Target, a shikimate kinase from Eubacteriales: MKNIVLVGFMGSGKSSIGHRLARKLGYQFVDTDYAIEEVTGLTVEQIFAKHGIKRFRGEEVLLVSKLADKEGVVIATGGGLVLNSQNVEKLQQNGIFICLQASPETICKRVKNKRTRPLLARGNLKEKVIKLLQERKDAYDMADLTISTDHLEPDDIVKIIYKFLLERGVIHGNHSG

Starting design, a 68-residue minibinder: MSKLKKIAIKIVKNFLKENPDLSEEERKNLLEVLEKFVEEDEDEDEDISYFFFYLIKDIMINLDVKNV

The predicted pose of the binder on its target:
């Protein structure tokens, strides 16, 4: 059983889609940021505040080494994890990479869509998101499938992924092995 | 000032101290996002606060990776 590695920018829905996909496949689900919090006993905020970014990236490397030896896991990666090519190489040994893309407008809407003002009205926030997305435009080129999520419901995205995995022979319906 | 804003200020200060060779433009971009987060006079909307925090986190990771 291969692992399913979800990549993409913050706000692209990796954790939400990953949890739904794992449930549909009967796979384990791991969000790498939360897994690091479990291992360290610290929140992401606390790791950065107390130990700095280098410690956090070191914890990502250790977690990837453990996940690379597993199978049947849906992995929602933290935003910077795949920027380290060694992490990508290890996960590629037994993993299928799926990139979830979202426009800056969609990313800003997904944070809060109820009674809050659109993030687009908050000065240059949209432009900072655009700039960061541009700086990462090639970061997800390893993906075996890329899905633009802008106009899709979560269940539609999960169906697209499921169909792709069947067509690739990664999964075989509800066959237990 | 919210707890998350205080943490963000501390994190960015420590990051800048640990990365003295960032360009002036890189410093300015990070500080501008932090300043907008801190000066946001929005109510206690937790979702917006976490969006700013994770945006700052992603900017710092991007800068750390590119400083080879």
């Amino acid at each position: 059983m291969k692992n399913i590695v979800l990549v993409g920018f913050m706000g692209s829905g990796k954790s939400s889609i990953g949890h739904r996909l794992a449930r549909k496949l009967g796979y384990q689900f791991v969000d790498t940021d939360y897994a690091i919090e479990e291992v360290t006993g610290l929140t992401v905020e606390q790791i950065f505040a107390k130990h700095g970014i280098k410690r956090f990236r070191g914890e990502e490397v250790l977690l990837v080494s453990k996940l690379a030896d597993k199978e049947g896991v849906v992995i929602a990666t933290g935003g910077g994890l795949v920027l380290n090519s060694q992490n990508v190489e290890k996960l590629q040994q037994n993993g299928i990479f799926i990139c979830l893309q979202a426009s800056p407008e969609t990313i800003c809407k997904r944070v809060k869509n109820k009674r809050t003002r659109p993030l687009l009205a908050r000065g240059n926030l949209k432009e900072k998101v655009i700039k960061l997305l541009q700086e990462r435009k090639d970061a997800y080129d390893m993906a075996d499938l890329t899905i633009s999520t802008d106009h899709l419901e979560p269940d539609d995205i999960v169906k697209i992924i499921y169909k792709f995995l069947l067509e690739r022979g990664v999964i075989h319906g509800n066959h237990s092995g | 000032m919210s707890k998350l804003k205080k943490i963000a200020i501390k994190i960015v200060k420590n990051f800048l101290k640990e990365n003295p060779d960032l360009s002036e433009e890189e410093r300015k971009n990070l500080l501008e996002v932090l300043e907008k987060f801190v000066e946001e006079d929005e109510d206690e909307d937790e979702d917006i606060s976490y969006f700013f925090f994770y945006l700052i986190k992603d900017i710092m990771i991007n800068l750390d990776v590119k400083n080879v």

The site combines nonpolar target residues, including M10, F48, I53, L125 and L132, with charged ones such as E45, K128 and R136. The binder's third helix makes most of the contacts, flanked by its first and second. All structures and binding effects here are computed, not measured. Each design mutates the reference, the best binder so far.

## Design 1

Q: Is the variant with I11→L and E32→Q predicted to outperform the reference?

A: No, it falls far short. Binder I11, in helix 1, packs against target F48 and A49, while binder E32, in helix 2, forms a salt bridge with target K128. The mutations reshape one side chain and neutralize the other. No reliable pose emerges, and their effects cannot be separated.

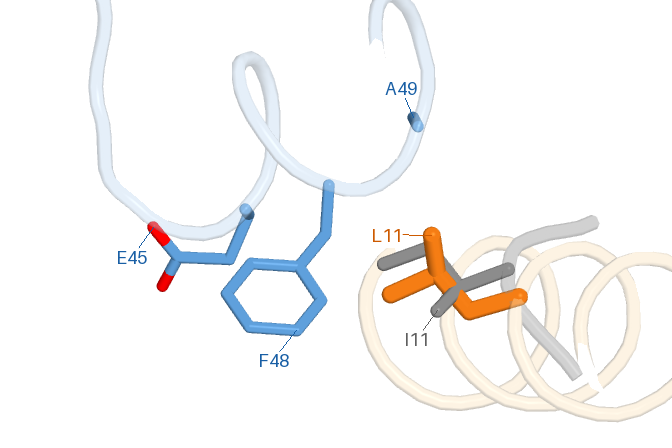
I11→L near target E45, F48 and A49, with the old side chain gray, the new one orange and target residues blue. These views use one predicted model apiece and draw its polar contacts as dashes; some don't hold up in repeat predictions, and the text doesn't count them.

## Design 2

Q: Would I11→Q strengthen the binder's modelled grip?

A: No, it weakens it. Glutamine keeps contact with target F48 and hydrogen-bonds to its backbone, but loses A49. The pose shifts, and binder D58 loses its hydrogen bond to target R136. A polar side chain seems a poor trade on this nonpolar patch.

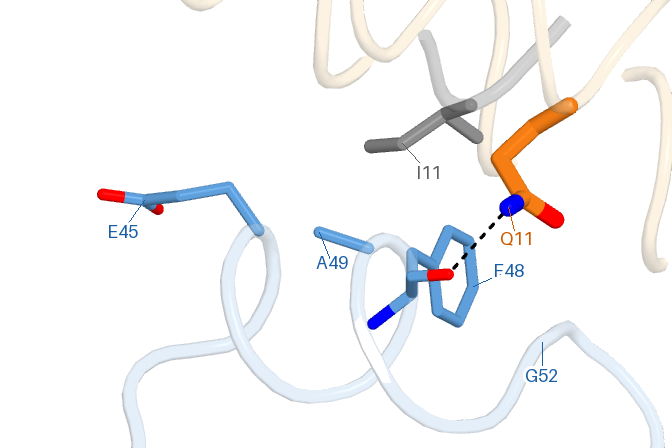
I11→Q near target E45, F48 and A49.

## Design 3

Q: Is the I61→P variant expected to bind worse?

A: Yes, worse. Binder I61, in helix 3, rests against target F48, I53, F56 and G80. Proline only grazes target L83 and R136 in a shifted pose. It offers less nonpolar surface and lacks a backbone NH, so it may also distort the helix.

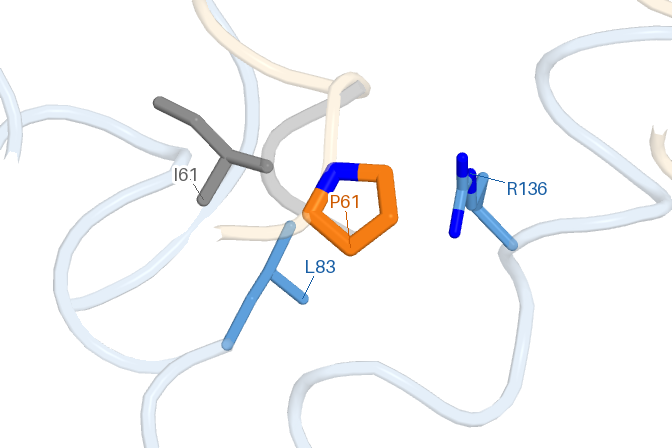
I61→P near target L83 and R136, with the old binder laid onto the new pose.

## Design 4

Q: With I11→L and F53→L, is the predicted binding stronger or weaker?

A: Much weaker. Binder F53, in helix 3, lies against target E45, near the patch that binder I11 covers. With both replaced, the binder has no dependable placement. I11→L is common to this design and the first, which makes it a suspect, but it is not tested alone.

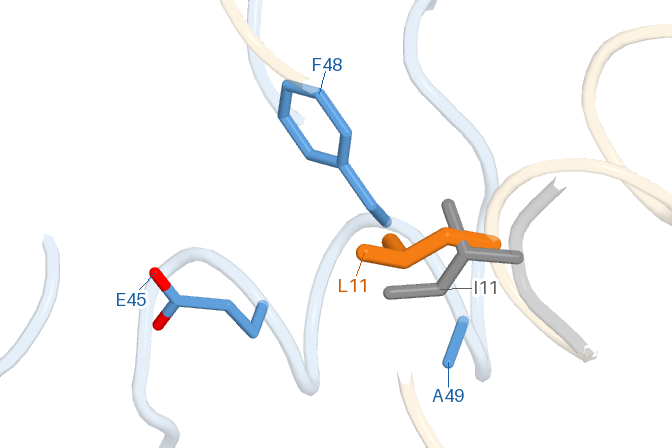
I11→L near target E45, F48 and A49.

## Design 5

Q: Does I11→K gain or lose computed affinity?

A: It loses a great deal, leaving no trustworthy pose. Lysine brings a charge to the position facing target F48 and A49. Together with the glutamine and leucine variants, this suggests a need for nonpolar character, and perhaps for isoleucine's particular shape.

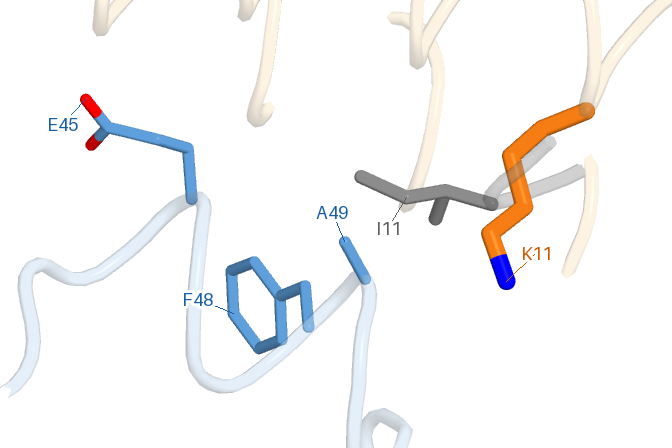
I11→K near target E45, F48 and A49.

## Design 6

Q: Would you expect D58→V to help the binder engage the target?

A: No, it should hinder engagement severely. Binder D58, in helix 3, makes a backbone hydrogen bond to target R136, and the valine variant has no convincing pose. Valine keeps the backbone atoms, so the loss of a carboxylate near arginine is a plausible cause.

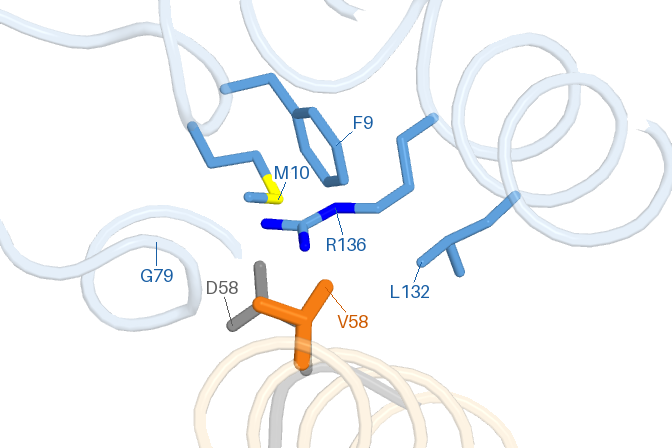
D58→V near target M10, L132 and R136.

## Design 7

Q: Does the D58→W variant beat the reference in predicted binding?

A: No, it does far worse, again without a reliable pose. Tryptophan is much larger than valine yet also fails to replace aspartate beside target R136. Both lack the negative charge, which may matter more than size.

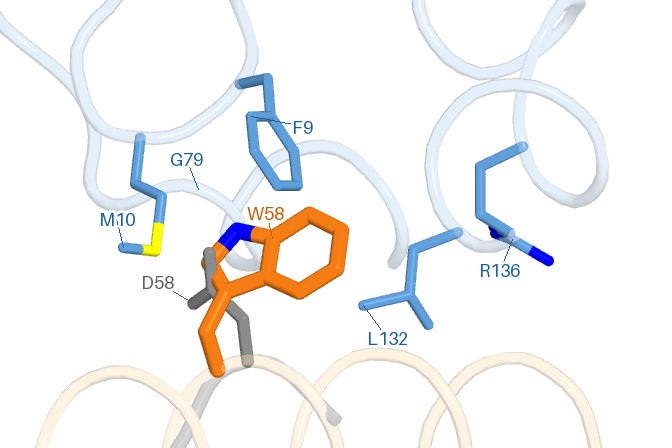
D58→W near target M10, L132 and R136.

## Design 8

Q: Would I48→V tighten the modelled grip?

A: Yes, it strengthens predicted binding and becomes the reference. Binder I48, in helix 3, packs against target T116. The shorter valine only brushes T116 and nearby V111, K112, L119 and R122, while binder D58 gains a salt bridge with target R136. Less bulk may let the helix settle more favorably.

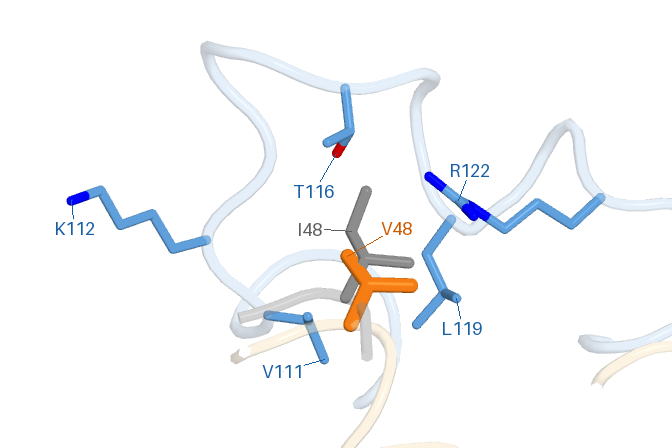
I48→V near target V111, T116 and L119.

## Design 9

Q: Is the variant with N29→D and F52→Y predicted to bind worse?

A: No, better, and both mutations carry forward. In helix 2, binder N29 hydrogen-bonds to target K128 and touches K131; aspartate forms salt bridges with both lysines. In helix 3, tyrosine keeps phenylalanine's contact with target L125. Binder D64 loses its salt bridge to target R57. Charge pairing could explain the gain, though neither mutation is isolated.

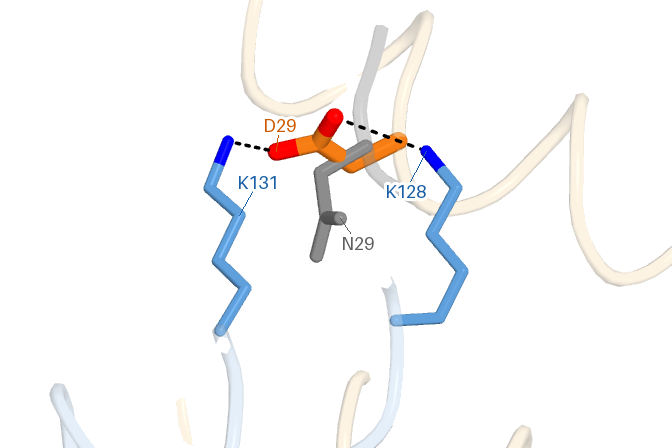
N29→D near target K128 and K131.

## Design 10

Q: Does F51→L give a stronger or weaker binder in the model?

A: A far weaker one. Binder F51, in helix 3, reaches target M10, I107, V111, L119, L125 and V129. Leucine keeps only M10, V111 and L125, and despite new salt bridges elsewhere, binder D29 loses its bridge to target K128. Leucine is probably too small to fill this hydrophobic pocket.

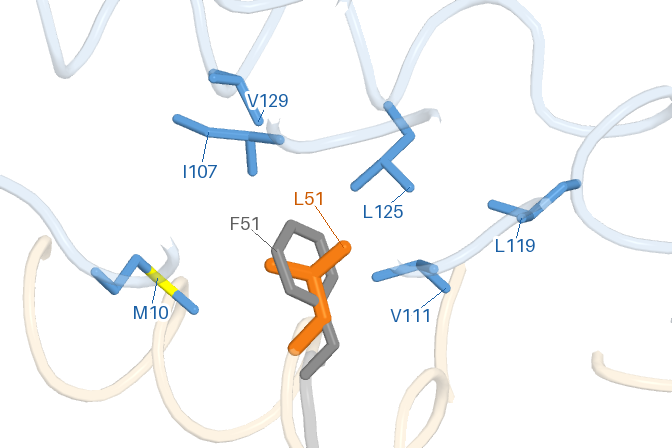
F51→L among target M10, I107, V111, L119, L125 and V129.

## Design 11

Q: Does L4→H gain or lose predicted affinity?

A: It gains, and becomes the reference. Binder L4, in helix 1, simply packs against target E45. Histidine keeps that contact and adds a hydrogen bond, which likely suits a carboxylate better. Nearby, binder Y50 gives up its hydrogen bond to E45, and binder F53 gains contact with target V44.

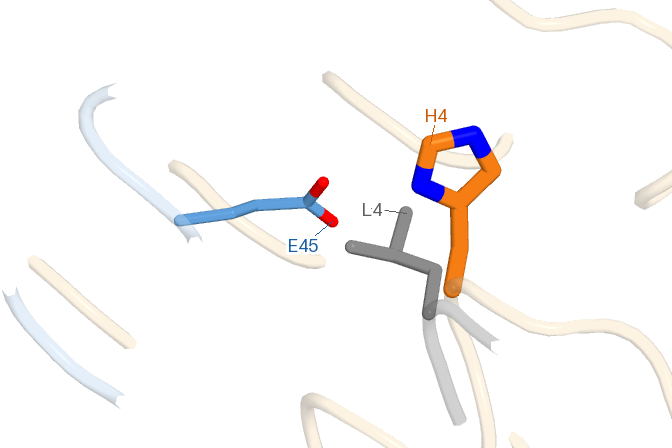
L4→H near target E45.

## Design 12

Q: Would you expect E32→K with E40→Q to help engagement?

A: No, they are predicted to hinder it. Binder position 32 still touches target K128, but the salt bridge is gone and lysine now faces lysine. Binder position 40, in a loop, has no consistent target contact before or after. The charge reversal is the likelier cause, though it is not tested alone.

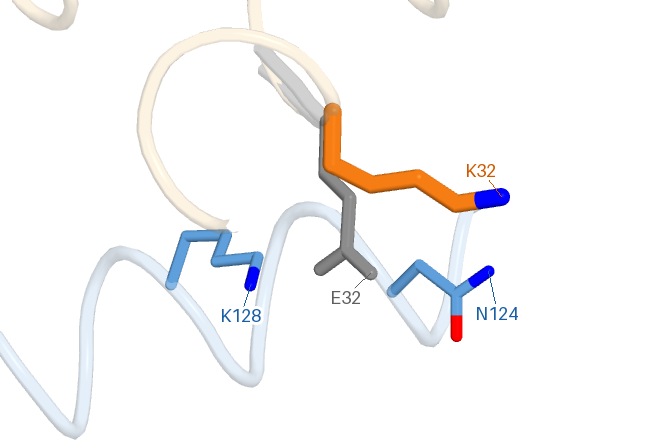
E32→K near target N124 and K128.

## Design 13

Q: Is the variant with D29→W and Y52→M computed to outperform the reference?

A: No, it underperforms. Tryptophan spreads over target K128, K131, L132 and E135 but gives up aspartate's salt bridges. Methionine still touches target L125, while binder N62 loses its hydrogen bond to target E135. Broader packing does not offset the losses, and either mutation could be responsible.

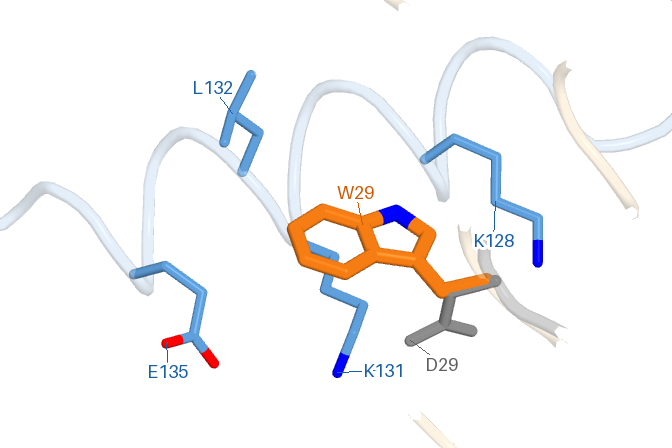
D29→W near target K128, K131, L132 and E135.

## Design 14

Q: Would D58→K strengthen the predicted grip?

A: No, it weakens it sharply, and no credible pose remains. In the reference, binder D58 holds target R136 through packing, a backbone hydrogen bond and a salt bridge. Lysine would put a like charge beside that arginine, consistent with a need for an acid here.

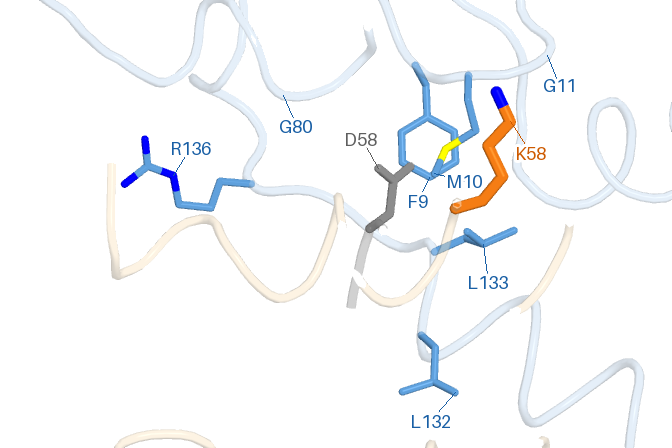
D58→K near target M10, L132 and R136.

## Design 15

Q: Is the E42→A variant expected to bind worse?

A: No, about equally, so the reference stands. Binder E42, in a loop, pairs with target R117 in the starting design but now only skims T116 and R117. Alanine still brushes R117, suggesting there is little to lose here. Binder D64's salt bridge to target K54 also disappears, without evident cost.

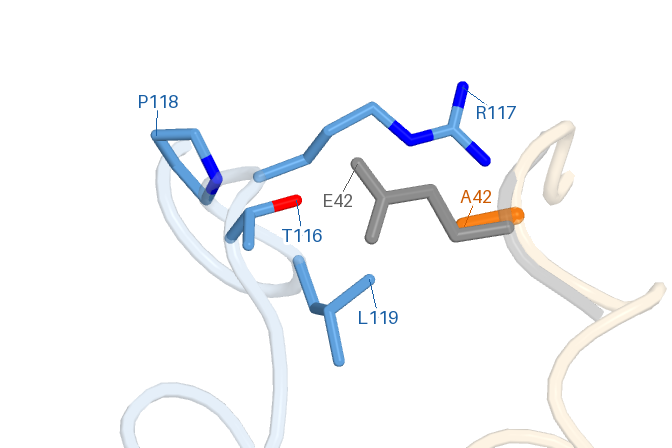
E42→A near target T116 and R117.

## Design 16

Q: With F15→I and D58→G, is the modelled binder stronger or weaker?

A: Much weaker, with no dependable pose. Binder F15, in helix 1, loses the ring that rests on target I53. Glycine removes the carboxylate paired with target R136 and may loosen helix 3. The earlier results at position 58 make that mutation suspect, but F15→I may contribute.

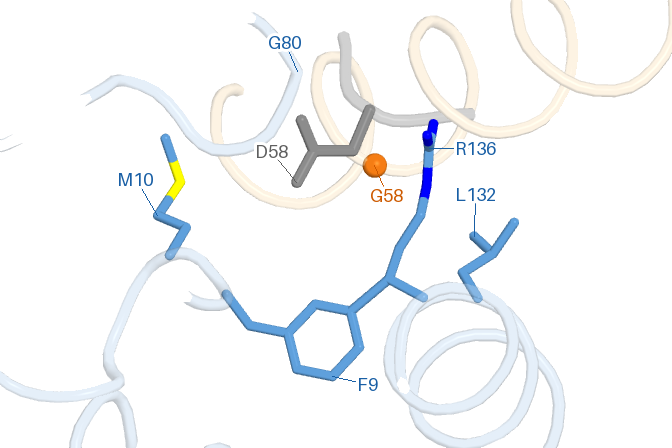
D58→G near target M10, L132 and R136.

## Design 17

Q: Does Y52→L gain or lose computed affinity?

A: It loses heavily. Leucine touches target L125 just as tyrosine does, and binder D45 and V48 even gain packing against target T116, so the contacts do not explain the drop. An aromatic ring may matter here, which would also fit the methionine variant.

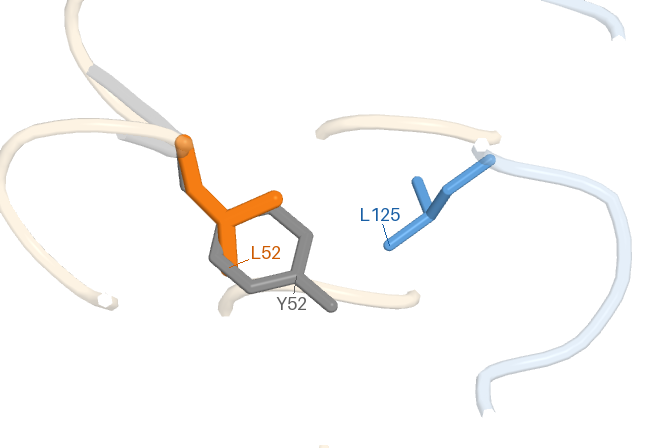
Y52→L near target L125.

## What the target wants

The best binder is design 11, which carries L4→H, N29→D, I48→V and F52→Y and is predicted to bind far better than the starting design.

Its sequence: MSKHKKIAIKIVKNFLKENPDLSEEERKDLLEVLEKFVEEDEDEDEDVSYFYFYLIKDIMINLDVKNV

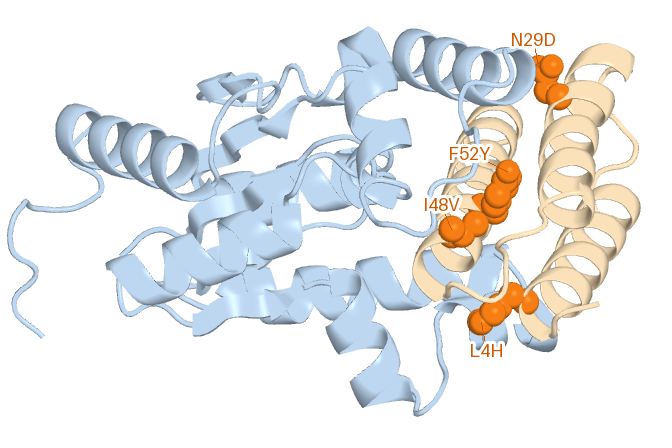
The final complex, with the target pale blue, the binder pale orange and side chains that differ from the start as orange spheres.

The predictions favor a nonpolar core on the binder: isoleucine at 11 against target F48 and A49, isoleucine at 61 by target I53, and aromatic rings at 51, by target M10 and V111, and at 52, by target L125. The smaller valine is preferred at 48.

Around that core they favor matched polar groups: aspartate at binder 58 for target R136, histidine at binder 4 for target E45, and, on the evidence of paired mutations, acids at binder 29 and 32 for target K128 and K131. Binder position 42 tolerates alanine. The changes to avoid are removing or reversing the charge at 58, polar residues at 11, proline at 61, and leucine in place of the rings at 51 and 52.